Nanobody variants against Stage III sporulation protein D

The target was Stage III sporulation protein D from Eubacteriales.

Target sequence: MERNIERILREARYVLENKCTVREGAKKFGVSKSTFHADITYKLKDVDKETYEKVQRLMDYHFSIRHLRGGEATKRKYKQSKTPV

Starting nanobody, numbered sequentially along the chain: QVQLVESGGGLVQAGGSLRLACIASGRTFSELDMAWFRQAPGKEREFVAAIDDDGDDIYYGESVKGRFTISRDNAKNTVYLQMNRLKPEDTAVYFCAASEYYAPDPYNPGLYDFWGQGTQVTVSS

Co-folded model of the target and the binder:
């Protein structure tokens, strides 16, 4: 229980400080993407709701610009880098 | 840009097996989350199976769980759907789909940005 809480908080802090995606965070912490996603969503919500809300806004932002980050860079460039936290 | 080409569909008797393949080109396959969806005439597109970019996370629709197996071969840029104990209800066009972003809700077709043209699977009784 407490070891999981420490990992969850470290993952959340890393996400907020580095504005990282789930793929990037999972690689950093050596866990599967589904484990990392669960850690920073519903597990984090049970640990620290305020931090969860910040992380969730960042995840929503990453999704909204996914075409600009990946293979959709041909005609579209976002006007500014915007993080919801 | 990602291009997806499905193959392996056809006509098969109930109880039989088919193996679908989907070959991806134009992007690094090892960074794609992959899925199979299907659509029968007059019905909405239904989630079948999904596998994430490195194979750590695998998901199945309830109607195919235990009968279908999704797998991937990153060296061949290919995702497979092994379909066993086929039923007439499995008759549909099967579509391969891909996302360059992690798809935390693999059941939602709106999370996939790239789609193949589909391959017909017909299961006769």
């Amino acid at each position: 229980m407490e070891r999981n809480i420490e990992r969850i908080l470290r993952e959340a802090r890393y996400v907020l400080e580095n504005k990282c995606t789930v793929r990037e965070g999972a690689k950093k912490f050596g866990v599967s993407k589904s484990t990392f996603h669960a850690d920073i969503t519903y597990k984090l919500k049970d640990v620290d709701k305020e931090t969860y809300e910040k992380v969730q806004r960042l995840m929503d932002y990453h999704f909204s610009i996914r075409h600009l980050r990946g293979g959709e860079a041909t005609k579209r460039k976002y006007k500014q880098s915007k993080t919801p936290v | 840009q990602v291009q997806l080409v499905e193959s392996g569909g056809g006509l098969v008797q109930a109880g039989g097996s088919l193996r679908l393949a989907c070959i991806a080109s134009g992007r690094t396959f090892s960074e794609l989350d992959m899925a199979w969806f299907r659509q029968a005439p007059g019905k909405e597109r239904e989630f079948v199976a999904a596998i994430d970019d490195d194979g750590d996370d695998i998901y199945y629709g309830e109607s195919v769980k235990g009968r279908f197996t999704i797998s991937r071969d990153n060296a061949k840029n290919t995702v497979y759907l092994q379909m066993n104990r086929l039923k007439p209800e499995d008759t549909a066009v099967y579509f391969c789909a891909a996302s360059e972003y992690y798809a935390p809700d693999p059941y939602n077709p709106g999370l996939y940005d790239f789609w193949g043209q589909g391959t017909q699977v017909t299961v006769s009784s």

All structures and binding effects here were predicted by a model, and experiments might show otherwise.

1. The first variant changed the nanobody's CDR3, Y to N at position 102 and D to E at position 113. Y102 had rested against target V22, K33 and H37, and D113 had formed a salt bridge with target R66. Predicted binding was reduced, and the starting design was kept. No reliable pose emerged; lost aromatic packing was one possible cause.

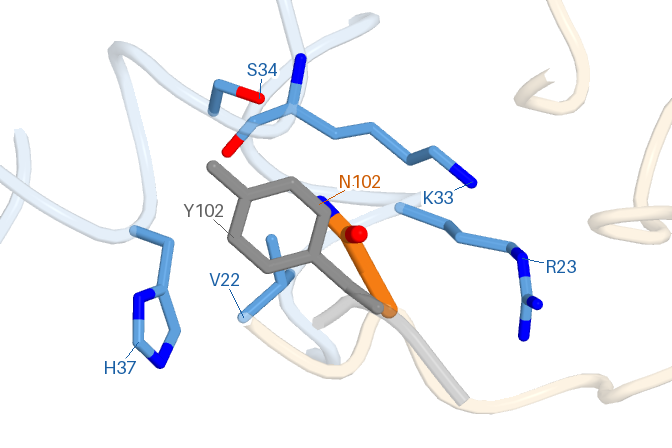
Y to N at position 102, with the old side chain gray, the new one orange and target V22, K33 and H37 blue. In every panel, a dashed line is a polar contact in that particular model; the text goes by what most predictions agree on, which may be fewer bonds.

2. D to N at position 33 (CDR1) came with D to S at position 57 (CDR2). D33 had paired with target R23, while D57 had hydrogen bonded to target S34. The variant was predicted to bind more weakly than the start and was dropped. Its placement was uncertain, but removing negative charge may have suited this basic site poorly.

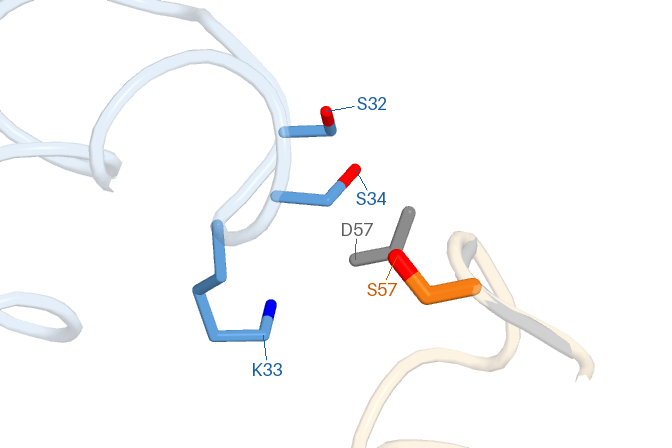
D to S at position 57, overlaid on the earlier pose beside target S32, K33 and S34.

3. D to E at position 57 was combined with S to I at position 99 (CDR3). D57 had bonded to target S34, and S99 had only grazed target R23. Predicted binding was improved, making this the best design so far. E57 held S34 and also reached the target's K33 backbone, while I99 packed against target R66, although binder E100 lost a backbone bond to target R23. Longer reach, added nonpolar surface or both may have helped.

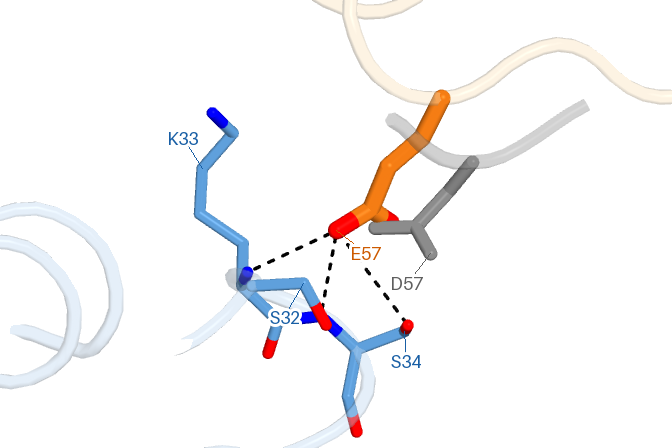
D to E at position 57, with target S32, K33 and S34.

4. Next came Y to F at position 101 (CDR3) and D to V at position 113. Y101 had lain against target T21, H62, F63 and R66, its backbone bonded to target R23; D113 had paired with target R66 and touched H67. The variant was a far poorer predicted binder than the best design so far and was discarded. It had no dependable pose. Losing the salt bridge was a plausible cause, though neither mutation was isolated.

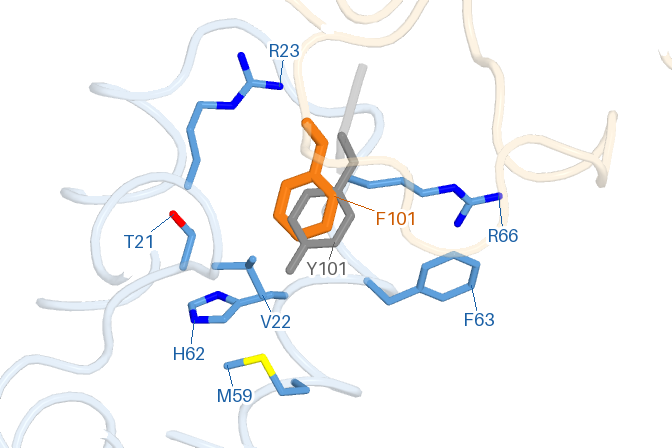
Y to F at position 101, among target T21, R23, H62, F63 and R66.

5. D to S at position 54 (CDR2) accompanied Y to A at position 102. Both old residues had engaged target K33, D54 by charge and Y102 by packing that extended to target V22 and H37. Predicted binding was greatly reduced, and neither mutation was kept. The model could not place this nanobody reliably, perhaps because K33 had lost both kinds of partner.

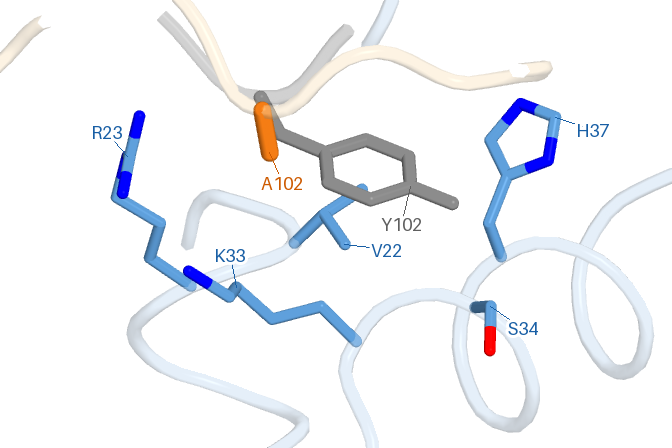
Y to A at position 102, near target V22, K33 and H37.

6. This variant altered CDR2, D to W at position 52 and Y to H at position 59. D52 had sat against target K33 in a salt bridge, whereas Y59 had just brushed target S34. It was predicted to bind much worse and was set aside. No clear pose was found; a bulky, neutral indole was probably a poor substitute for a carboxylate beside lysine.

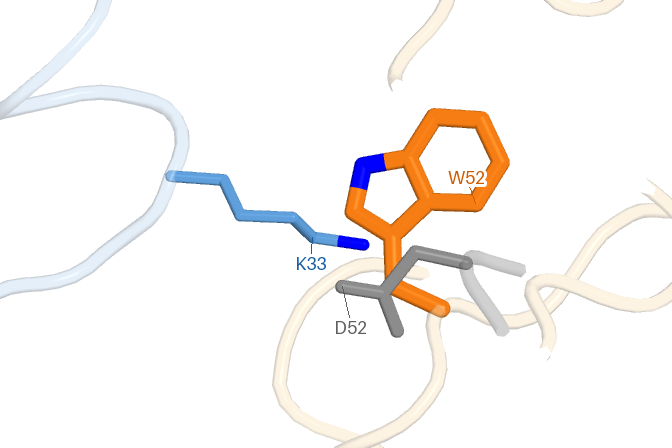
D to W at position 52, beside target K33.

7. I to F at position 99 replaced a side chain that had leaned on target R66. The variant was predicted to bind more weakly, so I99 stayed. F99 touched both F63 and R66 of the target, and binder E57 gained a hydrogen bond to target S32. These added contacts did not explain the decline.

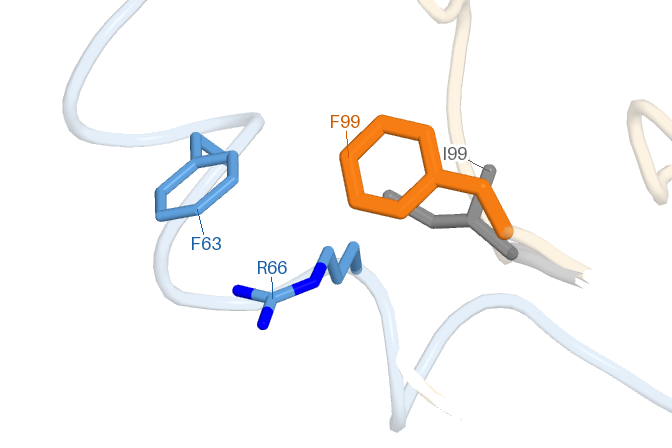
I to F at position 99, with target F63 and R66.

8. Y to R at position 102 was paired with L to I at position 111 (CDR3). Y102 had covered target V22, K33 and H37, and L111 had met target F63. By the model, this variant was far less likely to bind, and it was dropped. Its pose was unresolved, but arginine may have been repelled by target K33 and R23.

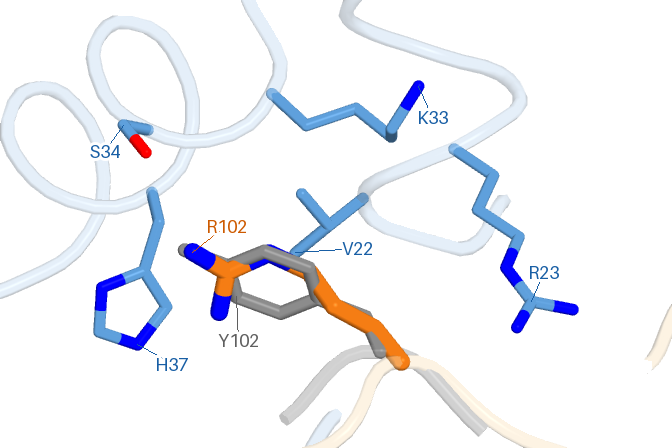
Y to R at position 102, near target V22, R23, K33 and H37.

9. L to M at position 111 changed the leucine lying against target F63. Predicted binding was improved, and this became the best design so far. M111 made no lasting target contact, while binder E57 gained a hydrogen bond to target S32. The benefit may have been indirect, but that bond had also appeared in the poorer variant 7, so the contacts left the reason open.

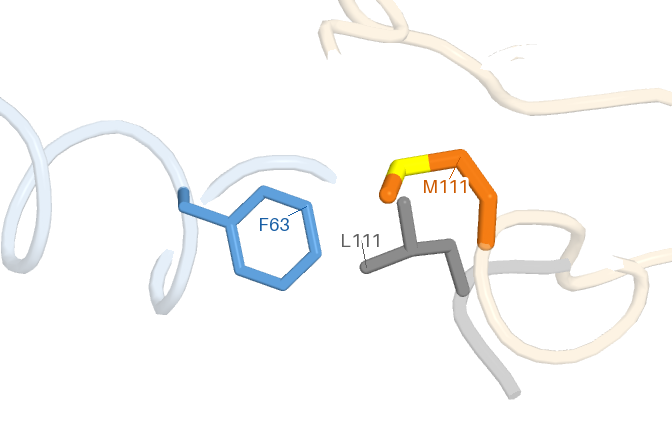
L to M at position 111, with target F63.

10. Y to A at position 102, now alone, removed the ring that had contacted target V22, K33 and H37. The variant was predicted to bind much more weakly, and tyrosine was retained. No trustworthy pose remained, suggesting that a methyl group could not fill the space the ring had occupied.

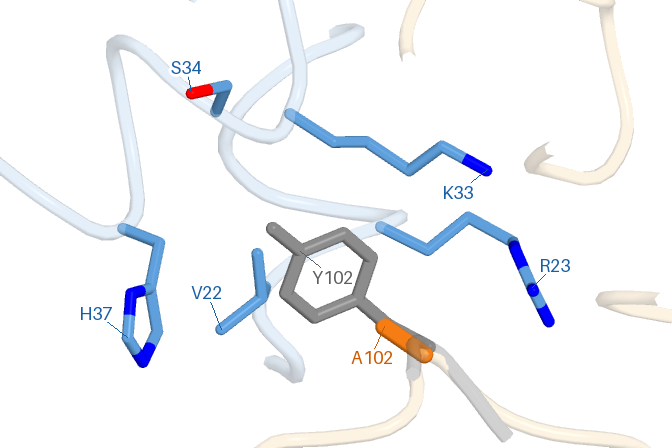
Y to A at position 102, beside target V22, K33 and H37.

11. T to P at position 28 altered a CDR1 residue that had no consistent contact with the target. Predicted binding was essentially unchanged, and T28 stayed. Proline made no stable contact either, which probably explained why it was tolerated in this design.

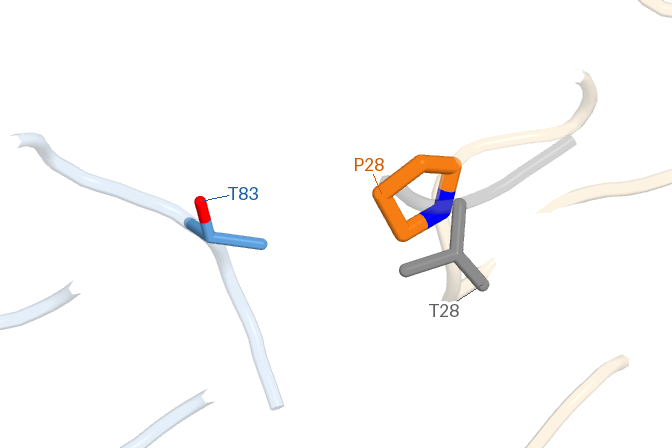
T to P at position 28, with target T83 and the old binder overlaid on the new pose.

12. Two CDR3 mutations followed, P to S at position 104 and N to D at position 108. P104 had touched target H37, and N108 had lacked a regular target partner. The variant was a better predicted binder, and both mutations were carried forward. S104 still touched H37 and D108 still had no partner, so the contacts offered no explanation. A freer loop or extra negative charge near a basic target might have contributed.

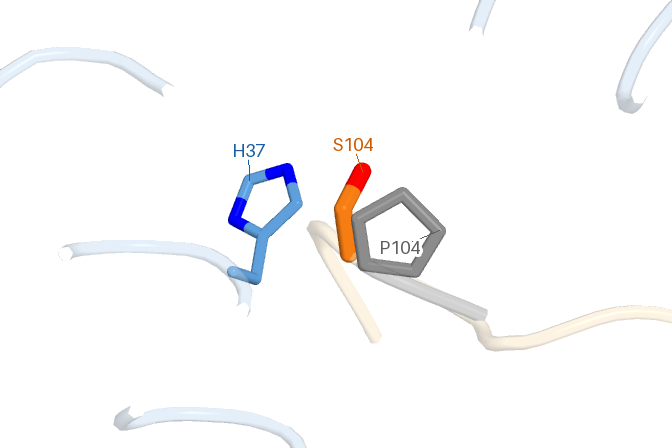
P to S at position 104, beside target H37.

13. E to D at position 57 was tried with Y to W at position 102. E57 had hydrogen bonded along target S32, K33 and S34, and Y102 had packed against target V22, K33 and H37. Predicted binding was sharply reduced, and the pair was discarded. There was no reliable pose. The shorter acid may have lost reach, or the larger ring may have fitted badly.

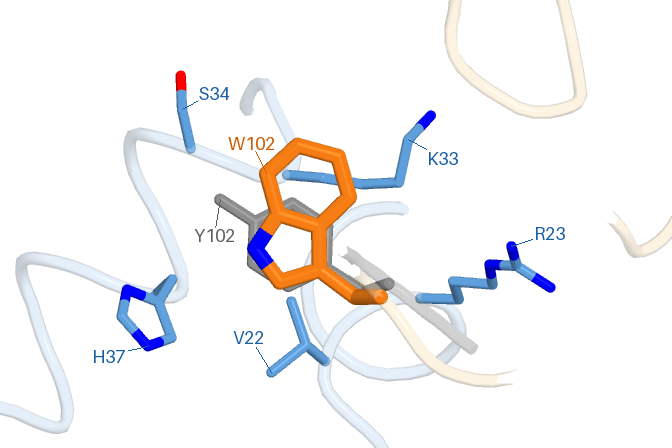
Y to W at position 102, overlaid on the earlier pose near target V22, K33 and H37.

14. Y to F at position 101 was joined by F to H at position 114 (CDR3). Y101 had contacted target H62, F63 and R66, with a backbone bond to R23, and F114 had rested on target H67. Predicted binding was about the same, so the best design so far stood. F101 preserved the tyrosine's contacts, while H114 no longer held H67. The hydroxyl thus seemed dispensable, pointing to valine at 113 as the likelier problem in variant 4.

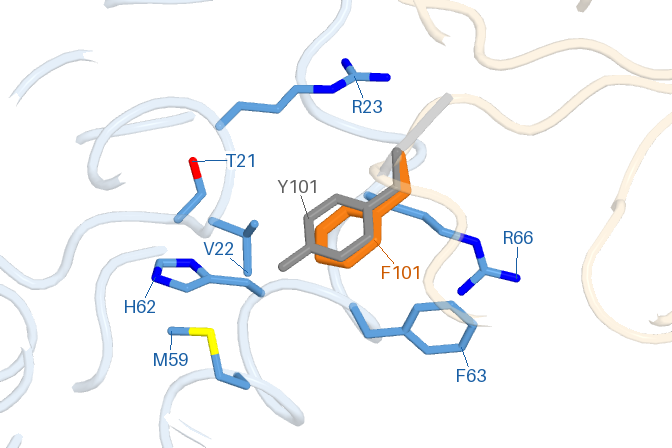
Y to F at position 101, with target R23, H62, F63 and R66.

15. Y to H at position 101 exchanged the same ring, which had lain against target H62, F63 and R66. The variant was predicted to bind more tightly and became the best design so far. H101 kept that packing and the backbone bond to target R23, and added a hydrogen bond to target R69; binder T28 also bonded to target T74. Imidazole probably suited the site by combining a flat face with a well-placed polar nitrogen.

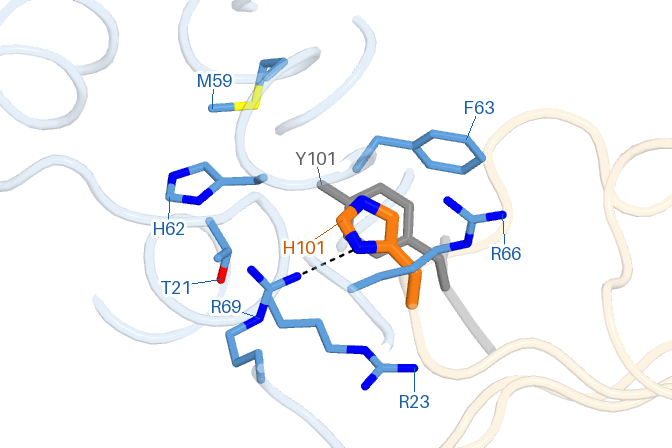
Y to H at position 101, among target H62, F63, R66 and R69.

16. Y to H at position 102 made the same exchange next door, where tyrosine had met target V22, K33 and H37. This was a much poorer predicted binder and was not kept. H102 touched V22 and K33 but missed H37, the pose shifted, and binder T28 lost its bond to target T74. The smaller ring apparently could not span the patch.

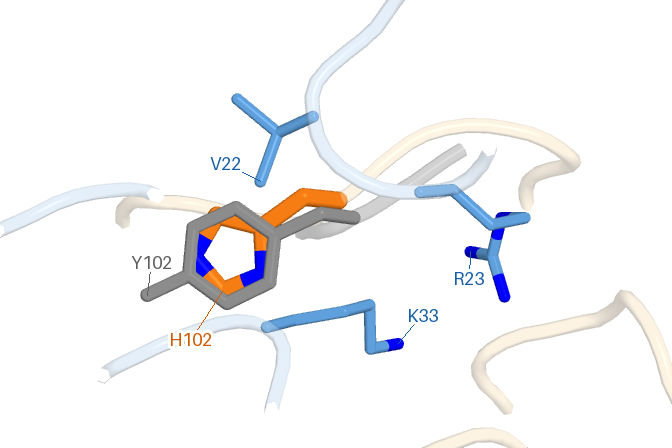
Y to H at position 102, with target V22, R23 and K33 and the old binder overlaid on the new pose.

17. Y to N at position 102, by itself, replaced the ring against target V22, K33 and H37 with an amide. The variant was predicted to bind far worse, so Y102 remained. The model settled on no clear pose, consistent with a small polar group being unable to supply the tyrosine's packing.

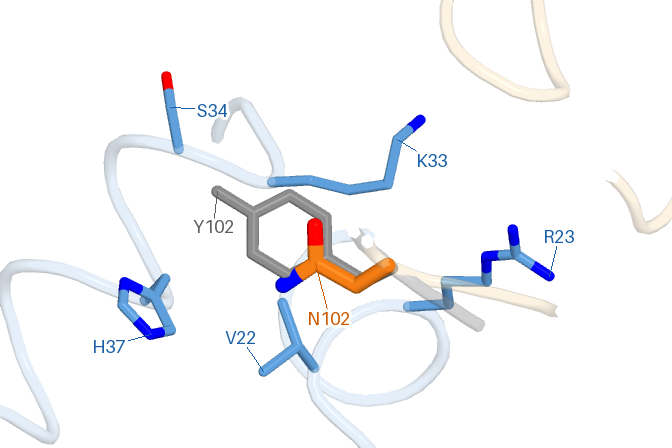
Y to N at position 102, overlaid on the earlier pose beside target V22, K33 and H37.

18. D to H at position 33 went with D to T at position 53 (CDR2). D33 had formed a salt bridge with target R23, and D53 with both R23 and K33. By the model, the variant was much less likely to bind, and it was dropped. It could not be placed with confidence, probably because those basic target residues had lost acidic partners, though each mutation's share was unknown.

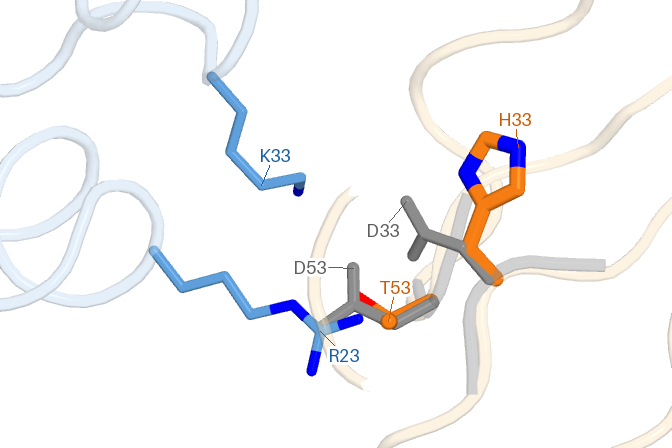
D to H at position 33 and D to T at position 53, overlaid on the earlier pose with target R23 and K33.

19. S to Y at position 104 was combined with D to E at position 113. S104 had touched target H37, while D113 had paired with target R66 and rested against H67. Predicted binding was reduced, and neither mutation was adopted. Y104 still met H37, and E113 kept the salt bridge and hydrogen bonded to H67. Elsewhere, binder E57 gained packing against target K33 but lost its bond to target S32, and binder T28 and I99 lost their links to target T74 and R66, respectively. The larger side chains may have disturbed the wider fit.

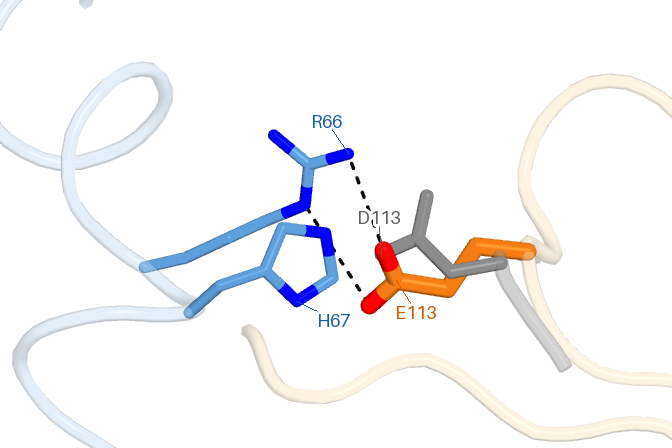
D to E at position 113, with target R66 and H67.

The best design overall was variant 15, which was predicted to bind far better than the start and had a confidently modelled interface. It carried D to E at position 57, S to I at position 99, Y to H at position 101, P to S at position 104, N to D at position 108 and L to M at position 111.

Final sequence: QVQLVESGGGLVQAGGSLRLACIASGRTFSELDMAWFRQAPGKEREFVAAIDDDGDEIYYGESVKGRFTISRDNAKNTVYLQMNRLKPEDTAVYFCAAIEHYASDPYDPGMYDFWGQGTQVTVSS

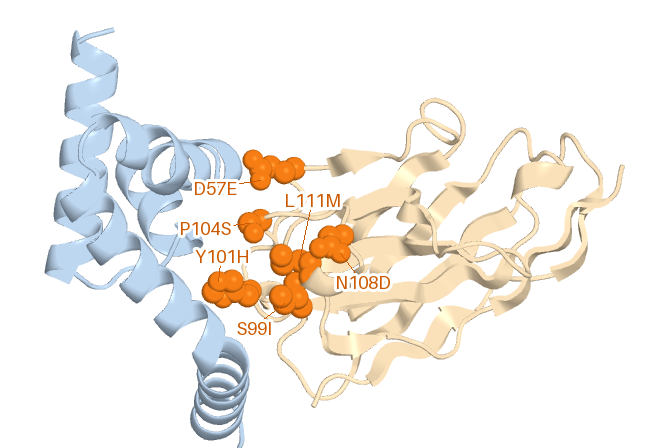
The whole final complex, with the target pale blue, the binder pale orange and side chains that differ from the start as orange spheres.

The predictions favored a binder that met the target's basic residues with acids: binder D33, D52, D53 and D54 around target R23 and K33, and binder D113 at target R66. They also favored two adjacent CDR3 rings, Y102 spanning target V22, K33 and H37, and H101 lying against target H62, F63 and R66 while bonding to R69. Binder E57 along target S32 to S34 and I99 against target F63 and R66 were favored as a pair. So were S104 and D108, whose benefit, like that of M111, had no clear structural cause.

The predictions argued against stripping away the interface acids, although these were only removed alongside another mutation, and against phenylalanine at binder position 99 or enlarging 104 and 113 together. Most consistently, they favored leaving Y102 alone: alanine, asparagine and histidine each greatly reduced predicted binding, as did the paired mutations containing arginine or tryptophan.